Designing a minibinder against RuvC

The target is the bacterial crossover junction endodeoxyribonuclease RuvC: MTIILGIDPGSRRTGYGVIRVEGNRHIYLTSGYLDLTSYPACERLRQIFLGLQQLIQSYRPQEAAIEQIFMHENPNSALKLGQARGAAIVALDMPVTEYSARQVKKSVVGIGAANKEQVQYMVKRLLNLSGSLQPDAADALAVALCHAHARNLRNKGVTFR

The starting binder is: EEEEEPIFTPEELKEIFENNPDDAIYLRTAAIIALDLGIPLSDEEREYFKEFSSEEFDESDVEIAKKIFKKYFAEIKANQ

Structure prediction before any mutation:
């Protein structure tokens, strides 16, 4: 029915997760991360753009979701993360909905202050995945699941908080 | 090494259910956690939660899951 792409932006690694939504069903399609550490800094933004464009061509998502950045970091790190998010947003070329870390945690676990292990556990259970799941991929899948929940509530006329 | 401690607590399960008792997605999450915690359920209730935590369910599933959780939490309170 609807294919959702979730993005966990990062200047060293950018996580991605793709799911299909069919009513209340959330079906895993793919996940992973773009490893930017093997590229010179000047090429990392281009590699984010190209990698996400290739992903979009392969899975043709209709909706995208990205996690909001936290601005408590030092200015240099915040700038690099903002640049990575910008490259990702441009590559998506579709409406992008942003979610806070609290919104993602509450949506996936039911608790806004959930820890990392709880989030990873619920991502695997909600998508019926076995084995290990790379942390950046898990975070991106959590963003995608959060968006699926928010759109389901919106379709029922309920405000997503 | 393998982790033996529960990932969730009974207090967290209660919080999840009480905050959104009519939301099918949160009830599914709560059912998953309830199975992980091994809360006391009848064989029929446990089998139902296994099915409810699956990919497909309807409005009647929401009402049944709510009933099971309300019974469980009432029993805990009565035993305190």
């Amino acid at each position: 029915m609807t294919i959702i792409l979730g993005i966990d932006p990062g200047s060293r690694r950018t996580g991605y997760g793709v799911i299909r939504v069919e009513g209340n069903r959330h079906i895993y399609l793919t996940s992973g991360y773009l490893d930017l550490t093997s590229y010179p800094a000047c090429e990392r933004l281009r590699q984010i753009f190209l990698g996400l464009q290739q992903l979009i061509q392969s899975y043709r998502p209709q909706e995208a979701a990205i996690e909001q950045i936290f601005m408590h970091e030092n200015p240099n790190s915040a700038l690099k993360l903002g640049q990575a998010r910008g490259a990702a947003i441009v590559a998506l070329d579709m409406p992008v909905t942003e979610y806070s870390a609290r919104q993602v945690k509450k949506s996936v676990v039911g608790i806004g202050a959930a820890n990392k292990e709880q989030v990873q556990y619920m991502v695997k259970r909600l998508l019926n995945l076995s084995g290990s799941l790379q942390p950046d991929a898990a975070d991106a899948l959590a963003v995608a699941l959060c968006h699926a929940h928010a759109r389901n509530l919106r379709n029922k006329g309920v405000t997503f908080r | 090494e393998e982790e033996e401690e529960p990932i969730f607590t009974p207090e967290e399960l209660k919080e999840i259910f009480e905050n959104n008792p009519d939301d099918a997605i949160y009830l599914r999450t709560a059912a998953i956690i309830a199975l992980d915690l091994g809360i006391p359920l009848s064989d029929e209730e446990r089998e139902y939660f296994k099915e409810f935590s699956s990919e497909e369910f309807d409005e009647s599933d929401v009402e049944i899951a709510k009933k099971i959780f309300k019974k469980y939490f009432a029993e805990i309170k009565a035993n305190q």

Every structure and every change in binding described here is computed, and none is measured.

1. What happens when the starting binder receives Phe8→Tyr/Ile25→Phe? Prediction: The modelled interaction is about the same, so the starting binder remains the parent sequence. Tyr8, in a loop, keeps phenylalanine's contacts with target Val109, Gln118, Tyr121 and Met122 and adds a hydrogen bond to the Gln118 backbone. In helix 2, Phe25 still meets target His149 but exchanges Asn152 for His26. The two mutations may each be neutral, or they may cancel.

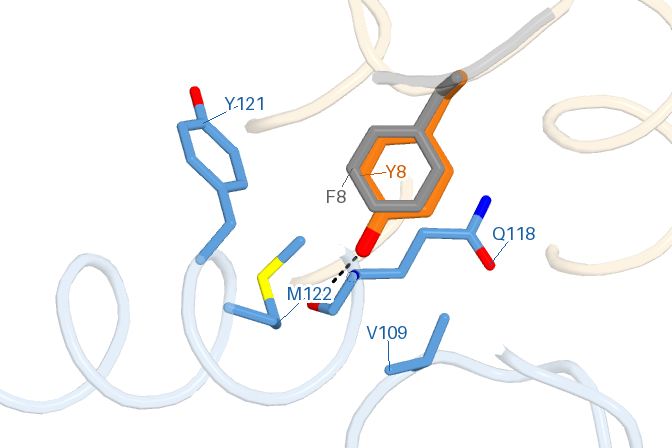
Phe8→Tyr, with the old side chain gray, the new one orange, and target Val109, Gln118, Tyr121 and Met122 blue. Dashes in these pictures mark polar contacts in a single prediction; the text goes by what most predictions agree on, which may be fewer bonds.

2. How does the binder respond to Tyr26→Gln/Arg28→Leu/Ile33→Trp, all in helix 2? Prediction: The modelled interaction gets much weaker, and the candidate is dropped. In the parent sequence, Tyr26 lies against target Ser107, Gly110 and His149, Arg28 hydrogen-bonds to the backbone of target Leu126, and Ile33 grazes target Val109 and Met122. The candidate cannot be placed reliably, so its contacts are unknown. A lost hydrogen bond or crowding by tryptophan could contribute.

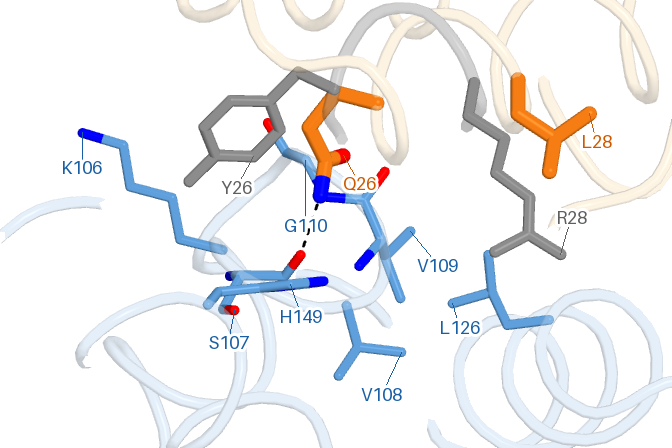
Tyr26→Gln/Arg28→Leu, with target residues including Ser107, Gly110, Leu126 and His149.

3. What does Ile7→Lys/Ile25→Phe do? Prediction: The modelled interaction gets stronger, and both mutations enter the parent sequence. Loop residue 7 keeps its backbone hydrogen bond to target Gln118 and its contact with Tyr121, though it no longer packs against Gln118. Phe25 adds target His26 to the His149 and Asn152 that isoleucine reached. An aromatic ring plausibly suits these histidines, but the same mutation brought no net gain in candidate 1, so it cannot take sole credit.

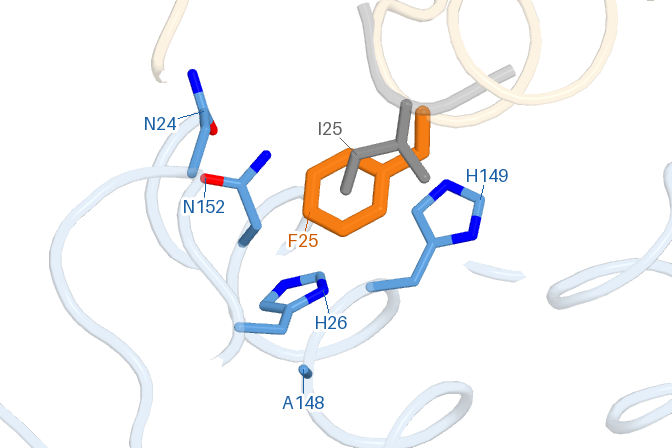
Ile25→Phe, with target Asn24, His26, Ala148, His149 and Asn152.

4. What follows from Arg28→Ala in helix 2? Prediction: The modelled interaction weakens, so arginine stays. In the parent sequence, Arg28 now hydrogen-bonds to target His26 and the backbone of target Asn24, whereas alanine makes no lasting contact. This single mutation suggests that the position benefits from a long side chain able to donate hydrogen bonds.

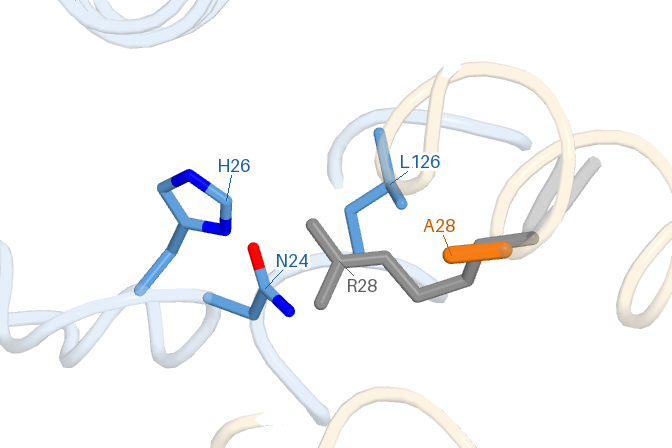
Arg28→Ala, with target Asn24, His26 and Leu126.

5. How does Ile32→Gln, one turn further along the helix, fare? Prediction: A much weaker modelled interaction results, and the mutation is discarded. Ile32 rests on target Met122 and Arg125, while glutamine retains only Arg125. Contacts shift elsewhere too, with binder Lys7 leaving target Tyr121 and binder Phe57 losing its backbone hydrogen bond to target Asn24. A polar amide is probably a poor substitute for a branched hydrocarbon beside methionine.

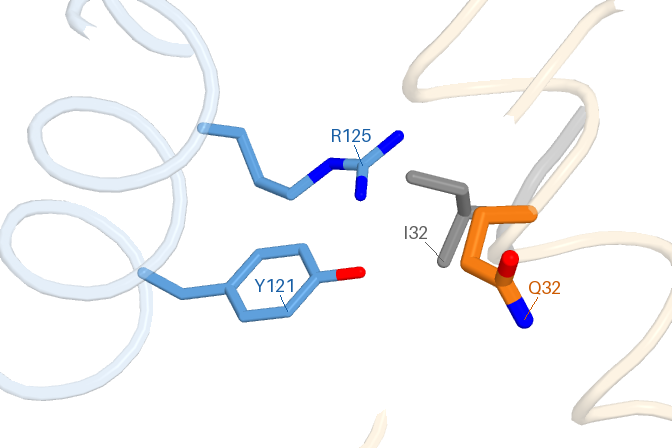
Ile32→Gln, with target Tyr121 and Arg125 and the old binder superimposed on the new pose.

6. What is the effect of Phe8→Leu/Arg28→Asp/Phe57→Ile? Prediction: The modelled interaction becomes far weaker, and the parent sequence stands. The mutations remove the ring that meets target Val109, Gln118, Tyr121 and Met122, replace the hydrogen-bond donor to target Asn24 and His26 with a short acid, and alter a loop residue that also touches Asn24. No dependable bound arrangement emerges, and the loss cannot be divided among the three.

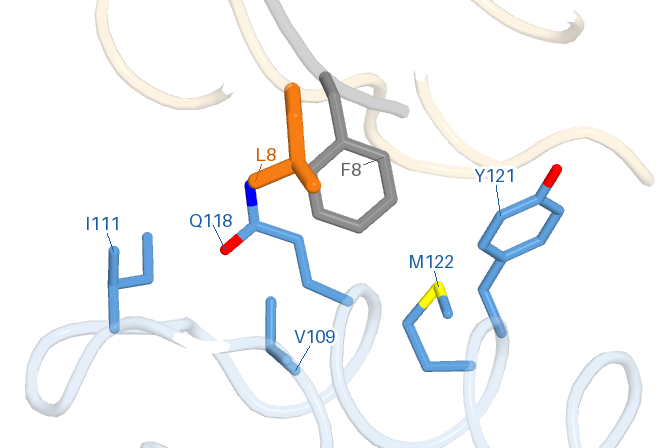
Phe8→Leu, with target Val109, Ile111, Gln118, Tyr121 and Met122.

7. What comes of Glu12→Phe/Phe25→Pro? Prediction: This pair makes the modelled interaction much weaker and is not kept. In helix 1, Phe12 touches target Val109, Ile111 and Gln118 but cannot reproduce glutamate's hydrogen bond to Gln118. Pro25 holds on to target His149 while giving up His26 and Asn152. Proline also lacks a backbone amide hydrogen and may disturb helix 2, so either mutation could be responsible.

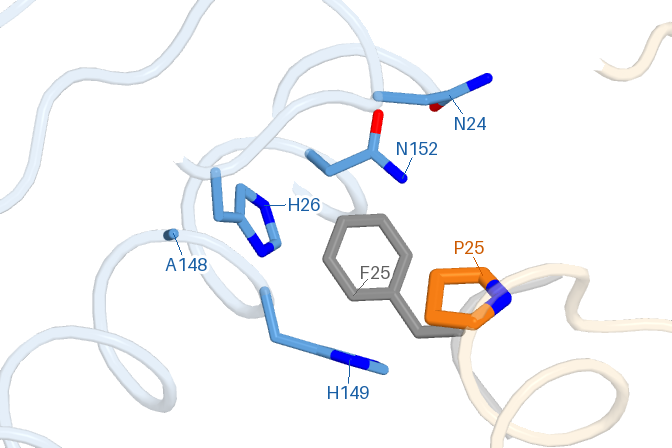
Phe25→Pro, with target Asn24, His26, Ala148, His149 and Asn152.

8. What does Tyr26→Leu do on its own? Prediction: The modelled interaction strengthens, and Leu26 is carried forward. Leucine keeps tyrosine's contacts with target Gly110 and His149 but loses Ser107 and Lys106, including a hydrogen bond to the Lys106 backbone. Along helix 2, however, Thr29 gains a hydrogen bond to the backbone of target Val108, Ile33 reaches target Met122, and Arg28 switches from the backbone of target Asn24 to that of Leu126. The smaller nonpolar side chain may let the helix settle more favorably.

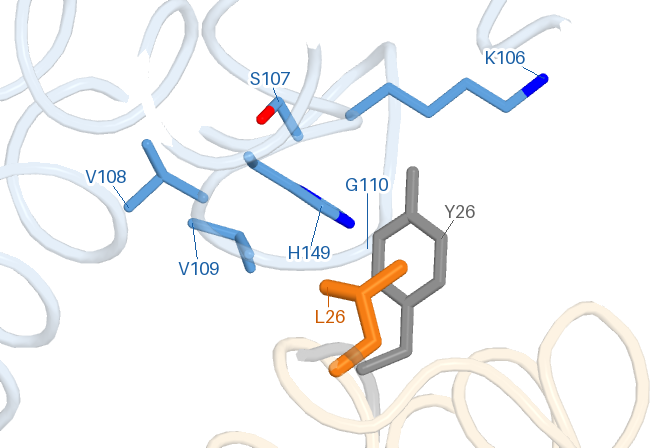
Tyr26→Leu, with target Lys106 through Gly110 and His149.

9. How does Phe8→Ile/Asp23→Leu/Phe25→Trp compare with the parent sequence? Prediction: Its modelled interaction is far weaker, and all three mutations are set aside. Ile8 no longer reaches target Val109. Loop residue Asp23 hydrogen-bonds to target His149, whereas leucine only brushes His149 and Leu153. Phe25 contacts target His26, Leu126, Leu145 and His149, but the larger tryptophan retains just His149. Each position loses something, so none can be singled out.

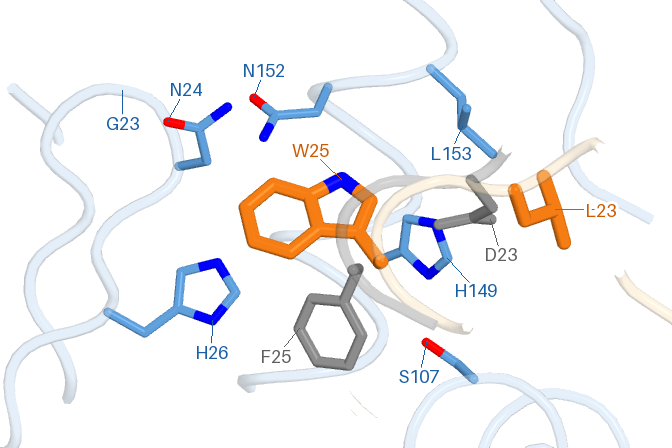
Asp23→Leu/Phe25→Trp, with target residues including His26, His149, Asn152 and Leu153.

10. What results from Lys7→Thr/Asn20→Tyr/Thr29→Lys? Prediction: The modelled interaction gets weaker, leaving the parent sequence in place. Thr7 preserves lysine's contacts, and Tyr20, in a loop, finds target Phe160. Lys29 adds packing against target Val108 and Leu126 but forfeits threonine's hydrogen bond to the Val108 backbone, while binder Asp36 loses a salt bridge to target Arg125. Placing a charge among nonpolar residues may cost more than the added contacts return, though this candidate does not isolate that effect.

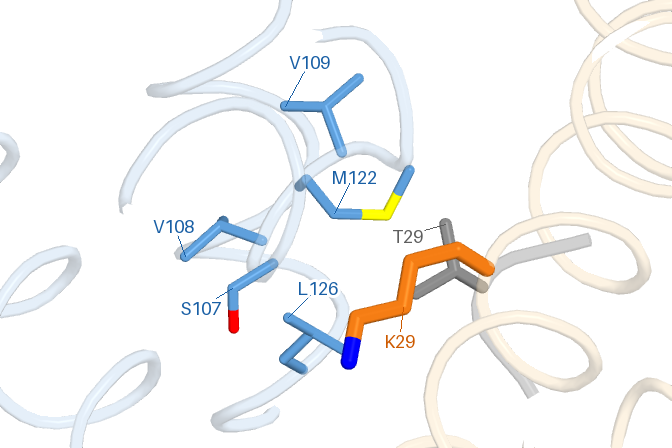
Thr29→Lys, with target Ser107, Val108, Val109, Met122 and Leu126.

11. What happens with Ile16→Val/Ser54→Thr/Glu56→Gln? Prediction: A stronger modelled interaction makes this candidate the parent sequence. Val16, in helix 1, stays on target Gly110 and Ile111 but lets go of Val109. Residue 54, in helix 3, hardly meets the target before or after. Loop residue Gln56 remains against target Arg25 and adds a hydrogen bond to its backbone. Elsewhere, binder Ile32 gains target Leu126, while binder Thr29 loses its bond to target Val108. The Gln56 bond may help, but the gain belongs to the set.

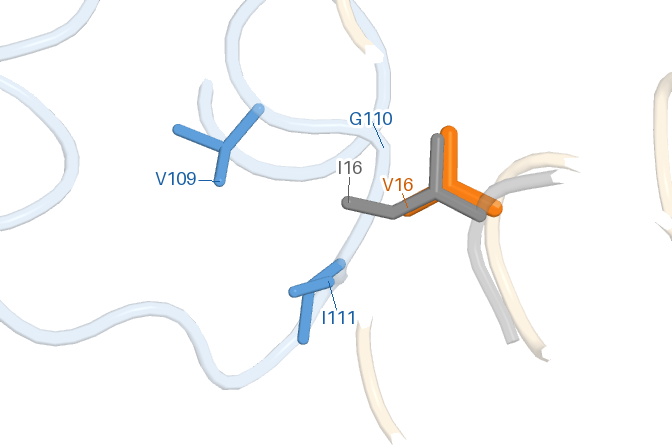
Ile16→Val, with target Val109, Gly110 and Ile111.

12. How does Lys50→Arg in helix 3 fare? Prediction: The modelled interaction is essentially unchanged, and lysine is retained. Neither side chain keeps in contact with the target and both are positively charged, so the exchange probably alters little at the interface.

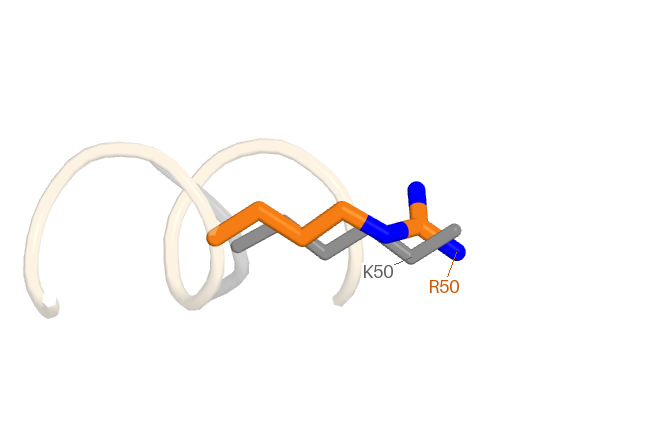
Lys50→Arg, with no target residue near enough to be drawn.

13. What is the effect of Leu26→Glu? Prediction: The mutation weakens the modelled interaction, so leucine stays. Both side chains touch target His149, but binder Asp23 stops packing against that histidine and binder Phe25 loses target Asn24. Residue 26's own contacts do not explain the result. A second carboxylate near Asp23 may be unfavorable, as may stripping water from glutamate.

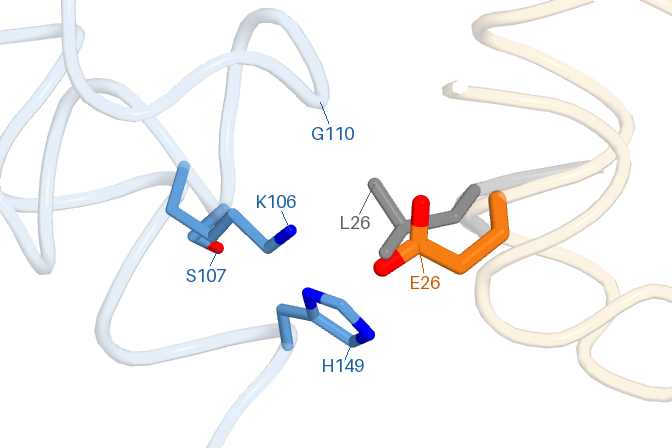
Leu26→Glu, with target Lys106, Ser107, Gly110 and His149.

14. What follows from Arg28→Lys/Ile33→Met/Phe57→Val? Prediction: The modelled interaction grows stronger, and all three mutations are adopted. Lys28 preserves the hydrogen bond to the backbone of target Asn24 and now leans on that residue instead of Leu126. Flexible Met33 reaches target Val109 as well as Met122. Val57 gives up packing against target Asn24 but still bonds to it through its own backbone. Binder Thr29 also regains its bond to target Val108, and binder Glu55 forms a salt bridge with target Arg25. Fuller nonpolar packing may contribute, although no mutation is tested alone.

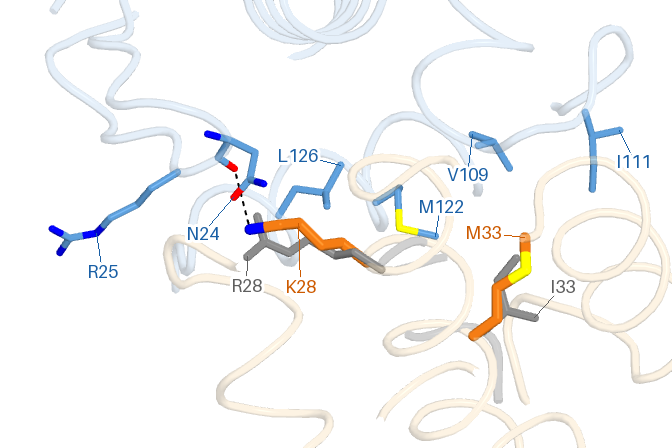
Arg28→Lys/Ile33→Met, with target residues including Asn24, Val109, Met122 and Leu126.

15. What does Glu5→Pro/Ile32→Val/Arg46→Lys do? Prediction: The modelled interaction holds about level, and the parent sequence is kept. Residue 5, in a loop, and residue 46, in helix 3, have no persistent target contact in either form. Val32 retains target Met122 and Arg125 but loses Leu126, and binder Met33 slips off target Met122. Set beside candidate 5, this suggests that nonpolar character matters more than exact size at position 32.

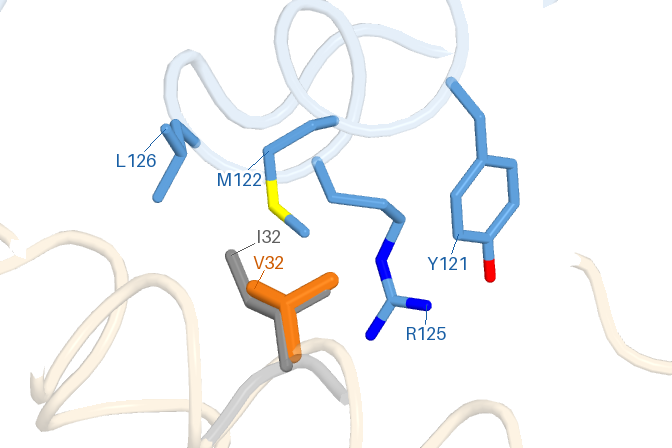
Ile32→Val, with target Tyr121, Met122, Arg125 and Leu126.

16. How does the binder respond to Glu12→Arg/Asp23→Lys? Prediction: The modelled interaction gets much weaker, and the candidate is rejected. In the parent sequence, Glu12 hydrogen-bonds to target Gln118, and Asp23 to target His149. Both acceptors become positively charged donors, which plausibly disrupts those pairings. With no trustworthy placement of the candidate, neither its contacts nor each reversal's share can be established.

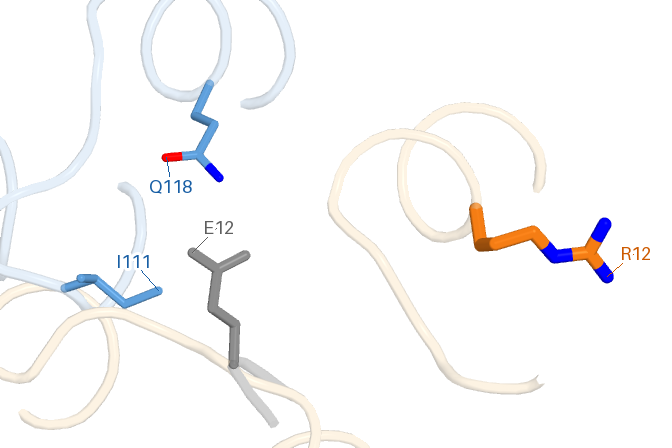
Glu12→Arg, with target Ile111 and Gln118 and the candidate superimposed on the pose of the parent sequence.

The best design overall is candidate 14, whose modelled interaction is far stronger than the starting binder's and whose interface is predicted with confidence. It carries Ile7→Lys/Ile16→Val/Ile25→Phe/Tyr26→Leu/Arg28→Lys/Ile33→Met/Ser54→Thr/Glu56→Gln/Phe57→Val.

Its sequence is: EEEEEPKFTPEELKEVFENNPDDAFLLKTAAIMALDLGIPLSDEEREYFKEFSTEQVDESDVEIAKKIFKKYFAEIKANQ

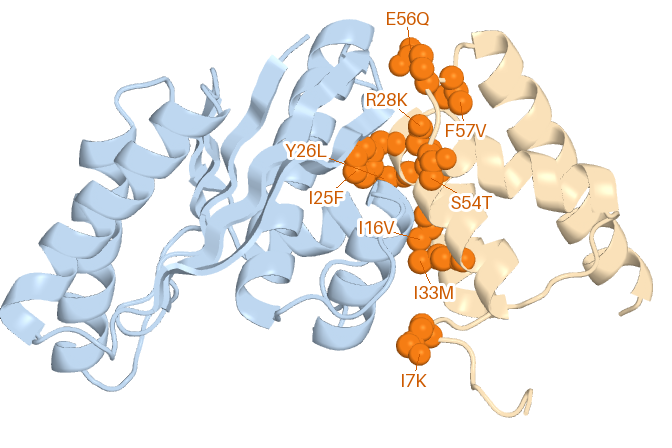
The final complex, with the target pale blue, the binder pale orange, and side chains that differ from the start as orange spheres.

Against this target, the predictions favor nonpolar cover for the patch around Val109, Met122 and Leu126. The binder supplies it with an aromatic ring at position 8, isoleucine or valine at 32 and, in the best design, methionine at 33, while Thr29 combines packing with a hydrogen bond to the target backbone. Beside target His149, they favor phenylalanine at binder position 25, and leucine over tyrosine or glutamate at 26.

Around this core, the favored designs keep acids at binder positions 12 and 23 for target Gln118 and His149, and a long donor, lysine or arginine, at 28 for the backbone of target Asn24. Binder residues 55 to 57 add polar links to target Asn24 and Arg25. Binder positions 7 and 57 bond through their backbones and appear more tolerant of substitution.

The clearest choices to avoid, each predicted to weaken binding on its own, are glutamine at 32, alanine at 28 and glutamate at 26. Proline or tryptophan at 25, aliphatic residues at 8, lysine at 29 and replacement of the acids at 12 and 23 also look unfavorable, although that evidence comes only from combined mutations.